The target was translation initiation factor 1A from the TACK group.

Target sequence: MAEEEEERQELRLPADNEVIGVVTRLLGYDRLEVKCADGYTRIARIPGKFKKKVWFREGDIVLVAPWDFQAHSKADVVWRYSRDEVKELERRGLLKFLEQSL

Starting antibody Fv, with its heavy chain (HC) and light chain (LC) each numbered sequentially: VH: QVHLVQSGAEVKEPGSSVTVSCKASGGDFRKYYISWVRQAPGQGLEWMGGIHVLLREATSAQRFQGRVTFTADESTTTVYMDLSSLRSDDTAVYYCARTDSLIDDPDGIRPWYVIDSWGQGTLVTVSS VL: EIVMTQSPATLSLSSGERATLSCRASRSVDDFLAWYQQKPGQAPRLLIYDASTLATGFSARFAGSGSGTEFTLTISSLQSEDSAIYYCQQDDDDRIITFGQGTKVEIK

In silico complex, binder last:
């Protein structure tokens, strides 16, 4: 059986050290504020290897990897979910944290 | 409307260090990434690196690593470039400039960056 | 790091002529290419971004084109205030910014 390749068919899901979040602010340059499904709000970096045609806006759903240190406040962006991928995340119930943001 | 004002010209001895300041006004200083670009007399533009103010995370071009330090002071809205072990080929005009992802959609960021606001430049002369 | 190469080094033309400046990247930068204008004694100014988008405050006489590795800046009717050095610029995936070496445009 071939290894699962997230870019082919499957929705990219969080690995052990990854969490879904929503971009709440653009902090300038390559920094975003992300409210994450685990209840923490983090400052996330957009790594330089991220593809140049991918844009980030407030309200975008992203996957982040918290840093080894300051893991509750800092992260790297590892994925930006497309509109279709967001619909699938919602269908699977993985975006319920957005309804509990208060 | 970002406005960047740099410290005045300096004349330095070889082997010494220089600090150039860059005071910012307009916009949200914490969101700035300030690049430093130098230009030797009659030469082109050379990017040295920069710093993200909020995170105090600096990047240096490889040829300057070990000699250049970037810092920021939020209380005075000022960024600093310190260049050490000066030699005569460090004689140049040093510019600070804001680097941003100039997108027609003001609510968007993409990982492509241009330098959109420049300070007036600071001449640093290293005597031979 | 991506090397940016500009040609020609100097372009001397009469007022009203069309100037064509070239910039080549050592590998593809898609359309993420900027042009800067620098007049003597002044800081550079952003002129073109995204290969072809004219920055605020510049005449429509300036036009950028190209994608991938080959880019062109065109000045359709050269005027005296256009005498300057023009630089192209990119950043790579590692956030390393590089400039071309510049093309000096002169009025005869």
């Amino acid at each position: 059986m071939a290894e699962e390749e997230e870019e082919r068919q499957e929705l990219r899901l969080p690995a052990d050290n990854e969490v879904i979040g929503v971009v709440t602010r653009l902090l300038g340059y390559d920094r975003l504020e992300v409210k994450c499904a685990d209840g923490y709000t983090r400052i996330a970096r957009i790594p330089g290897k991220f593809k140049k045609k991918v844009w980030f806006r407030e309200g975008d759903i992203v996957l982040v990897a918290p840093w080894d240190f300051q893991a509750h406040s800092k992260a790297d962006v590892v994925w930006r979910y497309s509109r279709d991928e967001v619909k699938e995340l919602e269908r699977r119930g993985l975006l319920k944290f957005l309804e509990q943001s208060l | 409307q970002v406005h960047l004002v740099q410290s005045g010209a300096e004349v330095k001895e070889p082997g010494s260090s220089v600090t150039v300041s860059c005071k910012a006004s307009g916009g949200d200083f914490r969101k700035y990434y300030i690049s430093w670009v130098r230009q030797a007399p009659g030469q082109g533009l050379e990017w040295m690196g920069g710093i993200h103010v909020l995170l105090r995370e600096a990047t240096s071009a490889q040829r300057f690593q070990g000699r250049v330090t970037f810092t920021a002071d939020e209380s005075t809205t000022t960024v600093y470039m310190d260049l050490s072990s000066l030699r005569s080929d460090d004689t140049a005009v040093y510019y600070c400039a804001r680097t941003d992802s100039l997108i027609d959609d003001p609510d968007g960021i993409r990982p492509w960056y241009v330098i959109d606001s420049w300070g007036q430049g600071t001449l640093v002369t290293v005597s031979s | 790091e991506i090397v940016m190469t500009q040609s020609p080094a100097t372009l001397s033309l009469s007022s009203g002529e069309r100037a064509t400046l070239s910039c080549r990247a050592s590998r593809s930068v898609d359309d993420f290419l900027a042009w800067y204008q620098q007049k003597p004694g002044q800081a550079p100014r952003l002129l073109i971004y995204d290969a072809s988008t004219l920055a605020t405050g510049f005449s429509a006489r300036f036009a950028g084109s190209g994608s991938g590795t080959e880019f062109t800046l065109t000045i359709s009717s050269l005027q005296s205030e256009d005498s300057a050095i023009y630089y192209c610029q990119q950043d790579d995936d590692d956030r390393i910014i590089t400039f071309g070496q510049g093309t000096k445009v002169e009025i005869k």

All structures and binding outcomes here were predicted by computation, and none was measured in an experiment.

Round 1 combined HC Y33F/L55N with LC D92N/R95Y. HC Tyr33 had rested on target Tyr29, and HC Leu55 on target Arg31, Ile43 and Lys74. LC Arg95 had bonded to target Asp30 and the Ile46 backbone, while LC Asp92 had no lasting contact. The calculation strongly disfavored the variant and could not place it reliably. Losing the Asp30 salt bridge and the leucine's packing together may have contributed.

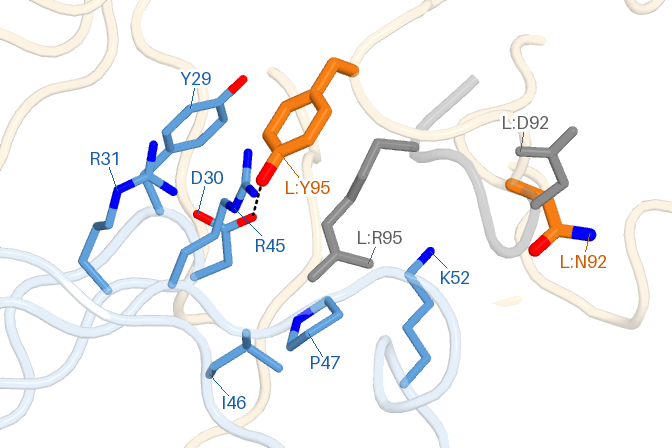
LC D92N/R95Y near target Asp30, Arg45 and Ile46, with old side chains gray, new ones orange and target residues blue. Only one of the repeated predictions is pictured each time, with dashes for its possible hydrogen bonds; the text goes by what most predictions agree on, which may be fewer bonds.

Round 2 paired HC D107Q with LC D93F, replacing aspartates that grazed target residues around Arg57 and Gly48, respectively. This was a much poorer predicted binder than the start. Yet the glutamine met target Trp55 and Arg57, the phenylalanine lay against Gly48, and LC Asp50 gained a salt bridge to target Lys52. These contacts did not explain the decline.

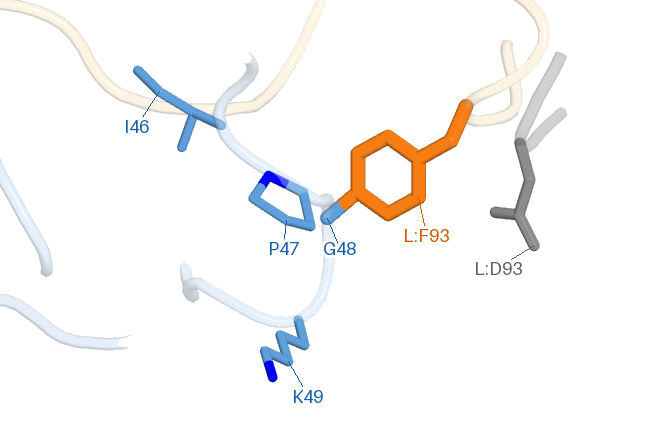
LC D93F near target Gly48 and Lys49, with the old binder laid onto the new pose.

In round 3, HC Y33V joined LC F32D/D92W/D93L. The two aromatic residues had packed on target Tyr29 and Lys52, respectively, and the aspartates had made little contact. Binding became far less likely, by the model, and no dependable pose emerged. Removing two rings at once plausibly cost too much packing.

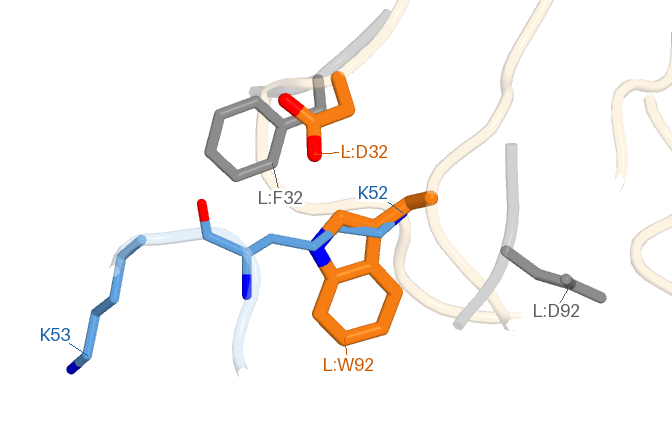
LC F32D/D92W near target Lys52 and Lys53, laid onto the earlier pose.

Round 4 tried HC H52Y/P111E. The histidine had hydrogen-bonded to the target's Gly28 backbone beside Tyr29 and Arg31, and the proline had sat against target Ile46, Phe50 and Lys51. The pair was computed to be highly unfavorable, leaving the pose uncertain. Tyrosine may have been too large, or glutamate too polar for a partly hydrophobic patch.

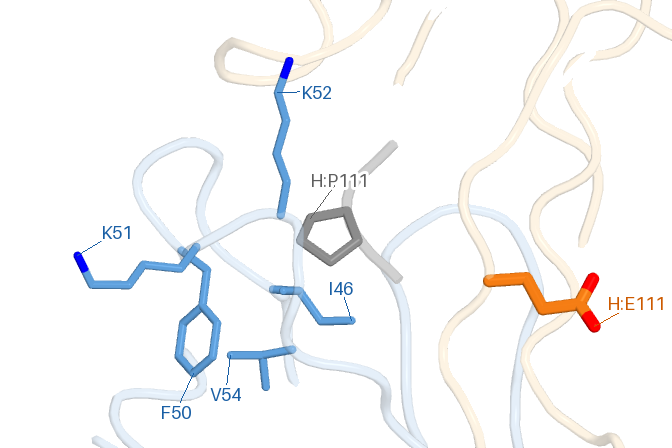
HC P111E near target Ile46, Phe50 and Lys51, laid onto the earlier pose.

Round 5 made HC L55M/Y113K, altering the leucine on target Arg31, Ile43 and Lys74 and a tyrosine on target Tyr29 and Asp30. The change was expected to hurt. Both replacements kept those neighbors, and the lysine added a salt bridge to Asp30, but HC Ile103 left target Trp55. The new charge pair may not have repaid the lost aromatic surface.

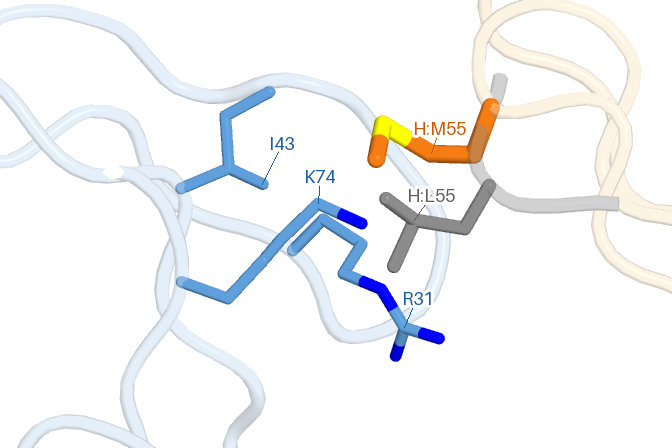
HC L55M beside target Arg31, Ile43 and Lys74.

Round 6 brought together HC L55Y/I109F and LC D93Q/R95L. Besides revisiting HC Leu55 and LC Asp93 and Arg95, it replaced HC Ile109, which had packed on target Leu26 and Ile46 and paired backbones with Phe56. The model rated binding far less likely and settled on no clear pose. The rings may have crowded the interface, and leucine could not hydrogen-bond to target Asp30.

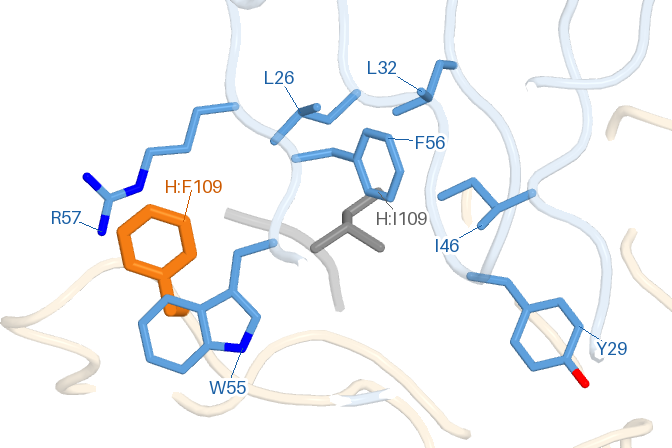
HC I109F near target Leu26, Ile46 and Phe56, laid onto the earlier pose.

Round 7 introduced HC G108V/R110Y in CDR-H3. The glycine had only brushed target Leu26, Phe56 and Arg57, and the arginine had lain on target Trp55. The calculation favored the pair, which became the running best. Both new residues packed on Trp55, and the valine also reached Arg57, although HC Ile103 lost Trp55 and HC Asp105 lost its salt bridge to Arg57. Added nonpolar surface and less positive charge probably suited this lysine-rich target loop.

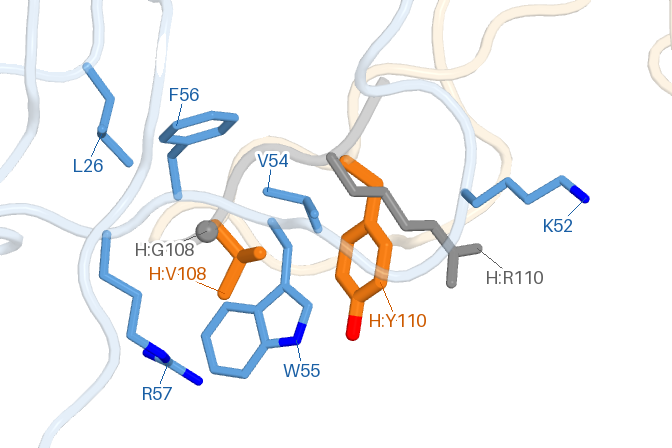
HC G108V/R110Y beside target Trp55 and Arg57.

Round 8 added HC E57V/D105S/P111V/Y113K to that design. HC Glu57 had formed salt bridges with target Arg31 and Lys74, and HC Asp105 had skimmed Arg57. The proline had touched target Ile46, Phe50 and Val54, and the tyrosine Tyr29 and Asp30. The result was a far poorer predicted binder, with no trustworthy pose. Removing two acids and adding a lysine likely clashed with the basic target surface.

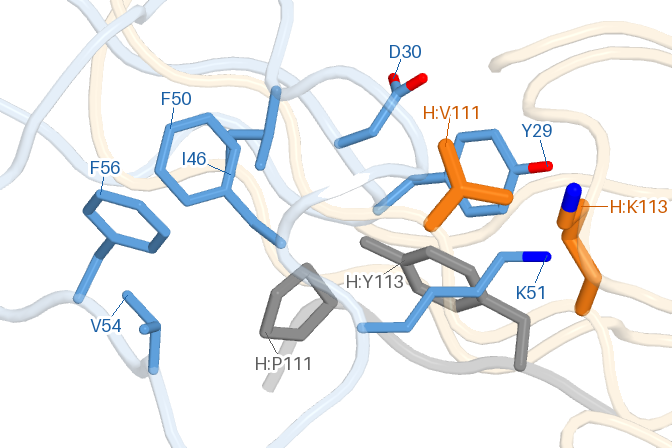
HC P111V/Y113K near target Tyr29, Asp30 and Phe50, laid onto the earlier pose.

Round 9 tested HC Y110G with LC D92S, changing the tyrosine on target Trp55 and an aspartate without a steady partner. The calculation disfavored it. The glycine only grazed Trp55, the serine only grazed target Gly48, and HC Pro111 lost target Ile46. The missing ring was the likeliest cause.

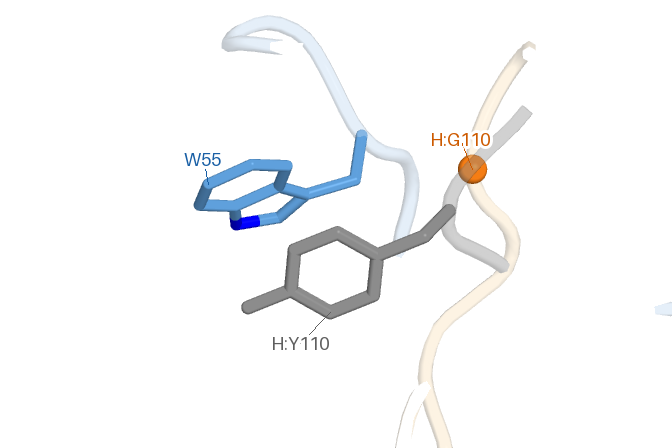
HC Y110G beside target Trp55.

Round 10 combined HC Y33R/P111Y with LC D93E. The tyrosine had contacted target Tyr29, the proline Ile46, Phe50 and Val54, and the aspartate had paired backbones with target Gly48. By the model, this variant was less likely to bind. The arginine hydrogen-bonded to Tyr29, the glutamate kept the backbone bond, and the new tyrosine met Phe50, Lys53 and Val54 but not Ile46. HC Lys31 lost target Leu26 and Leu27, suggesting that the added bulk shifted the fit.

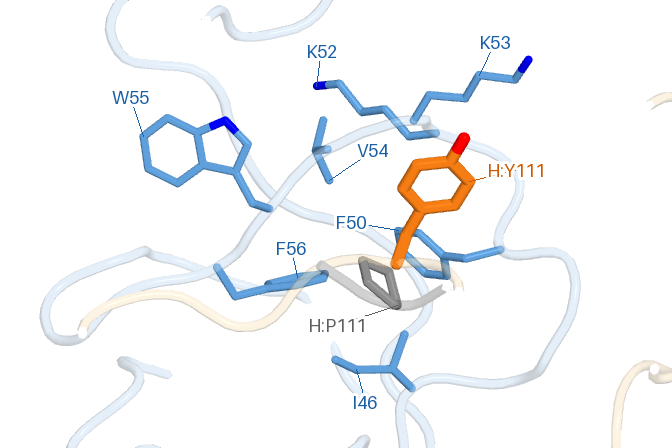
HC P111Y among target Phe50, Lys53 and Val54.

In round 11, HC Y33K/D107E replaced the ring on target Tyr29 and the aspartate lightly touching target Leu26, Phe56 and Arg57. The pair was expected to hurt considerably. Both residues kept the same neighbors, so the contacts offered no explanation.

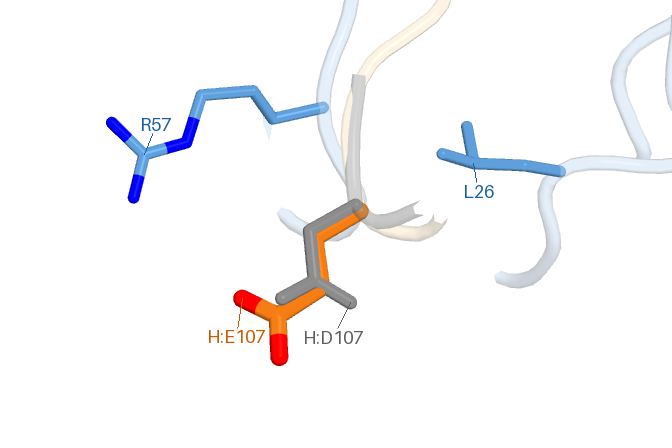
HC D107E near target Leu26 and Arg57.

Round 12 joined HC E57D to LC D91E/R95H. The glutamate had bridged target Arg31 and Lys74, the aspartate had just reached target Lys51, and the arginine had held target Asp30 and the Ile46 backbone. The set was computed to be favorable and became the running best. HC Asp57 kept both salt bridges, and LC His95 hydrogen-bonded to both of the arginine's partners. LC Glu91 hydrogen-bonded to target Tyr29 and, through its backbone, to Lys51. Its longer reach may have helped, as may a new backbone bond between HC Pro111 and target Lys52.

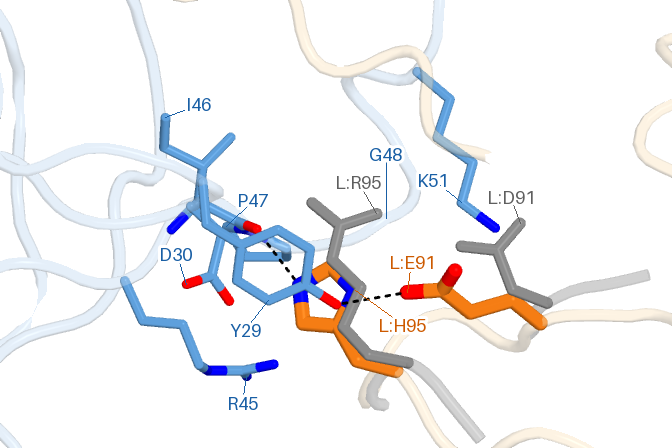
LC D91E/R95H near target Tyr29, Asp30, Ile46 and Lys51.

Round 13 built on this with HC T99I/D100R/L102M/D107N. The threonine had packed on target Tyr29, HC Asp107 had brushed target Leu26, Phe56 and Arg57, and the other two had no stable contacts. A better predicted binder resulted, and all four mutations were carried forward. Their own contacts were unchanged, while LC His95 gained target Arg45 and a few contacts elsewhere lapsed. Isoleucine may have covered Tyr29 better, but the contacts did not establish a cause.

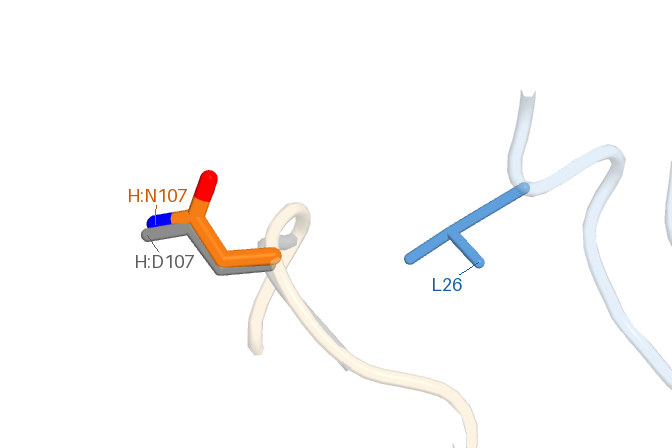
HC D107N near target Leu26.

Round 14 made HC S101Q/Y113F and LC F32L. The serine had grazed target Tyr29, the tyrosine had packed on it and hydrogen-bonded to its backbone, and the phenylalanine had lain on target Lys51 and Lys52. The model judged binding less likely. The leucine retained both lysines, but the glutamine drifted clear and HC Phe113 lacked the hydrogen bond, suggesting that the hydroxyl mattered.

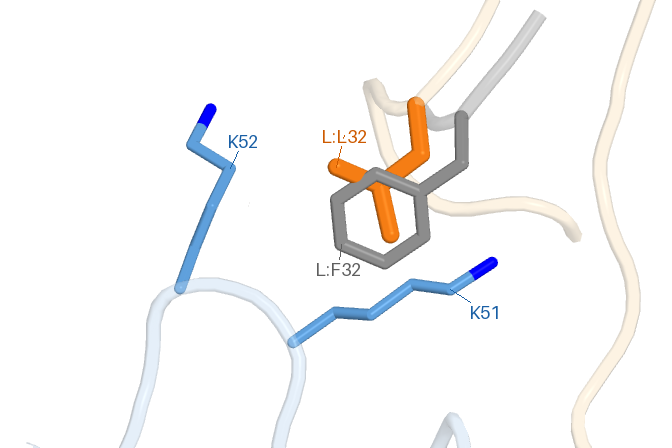
LC F32L beside target Lys51 and Lys52.

Round 15 applied HC Y33F/H52V/I103G/Y110W. HC Tyr33 and His52 had flanked target Tyr29, with the histidine bonding to the Leu27 and Gly28 backbones. HC Ile103 had touched target Trp55, and HC Tyr110 had spanned Lys52 to Trp55. The calculation heavily disfavored the set and gave no reliable pose. Lost hydrogen bonds and disturbed packing around Trp55 were both plausible causes.

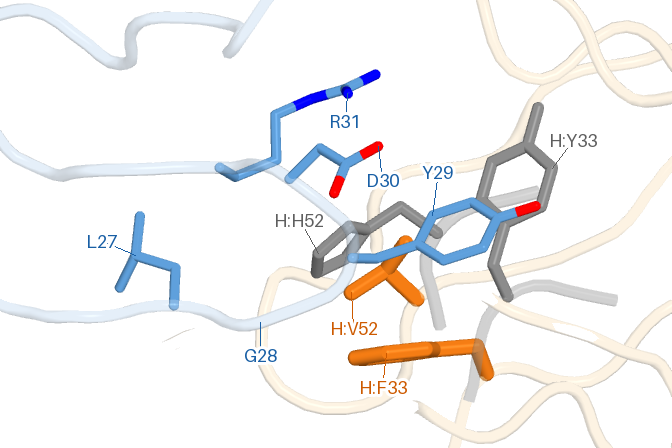
HC Y33F/H52V near target Leu27, Gly28, Tyr29 and Arg31.

Round 16 tried HC Y33F/L54E, at residues resting on target Tyr29 and Leu27, respectively. This was computed to be unfavorable. The phenylalanine stayed on Tyr29, while the glutamate left Leu27 for a salt bridge with target Arg25. That bridge was probably a poor trade for hydrophobic packing, though the missing hydroxyl could also have counted.

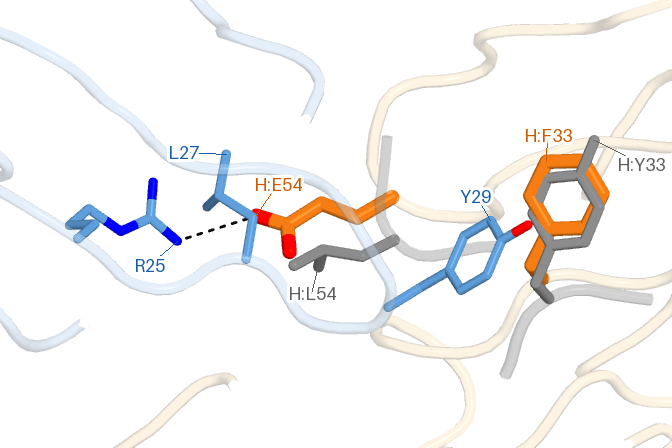
HC Y33F/L54E near target Arg25, Leu27 and Tyr29.

Round 17 combined HC I109Y/Y110V with LC D93G. The isoleucine had contacted target Leu26, Gly28 and Phe56, the tyrosine Lys52 through Trp55, and the aspartate Gly48 and Lys49. The variant was a much poorer predicted binder whose pose remained unresolved. Enlarging one CDR-H3 residue while shrinking its neighbor may have spoiled the loop's fit.

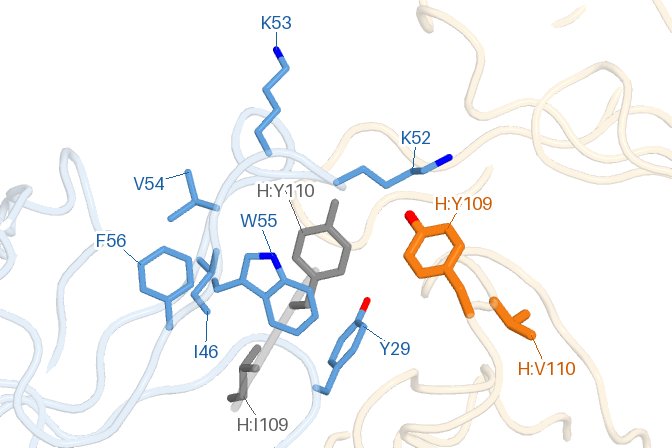
HC I109Y/Y110V near target Lys52, Trp55 and Phe56, laid onto the earlier pose.

The overall best came from round 13 and carried HC E57D/T99I/D100R/L102M/D107N/G108V/R110Y and LC D91E/R95H. It was a far better predicted binder than the start, with a confidently modelled interface.

Final sequence: VH: QVHLVQSGAEVKEPGSSVTVSCKASGGDFRKYYISWVRQAPGQGLEWMGGIHVLLRDATSAQRFQGRVTFTADESTTTVYMDLSSLRSDDTAVYYCARIRSMIDDPNVIYPWYVIDSWGQGTLVTVSS VL: EIVMTQSPATLSLSSGERATLSCRASRSVDDFLAWYQQKPGQAPRLLIYDASTLATGFSARFAGSGSGTEFTLTISSLQSEDSAIYYCQQEDDDHIITFGQGTKVEIK

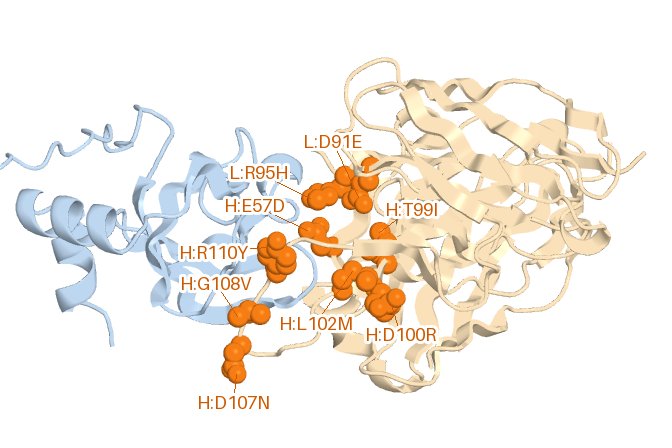
The final complex, with the target pale blue, the binder pale orange and side chains that differ from the start as orange spheres.

The predictions favored surrounding target Tyr29 with HC Tyr33, His52, Ile99 and Tyr113, plus a hydrogen bond from LC Glu91. Along target Lys52 to Arg57, they favored nonpolar and aromatic cover from HC Ile103, Val108 and Tyr110, with HC Ile109 and Pro111 making backbone bonds and LC Phe32 lying on Lys51 and Lys52. Target Leu27 was suited by HC Leu54 and Leu55, Arg31 and Lys74 by an acid at HC 57, and Asp30 by a hydrogen-bond donor such as LC His95.

The predictions argued against rings at HC 109, replacing HC Tyr33, His52, Tyr110, Pro111 or Tyr113, and trading packing for a new salt bridge. Because mutations always came in groups, these preferences described combinations rather than isolated effects.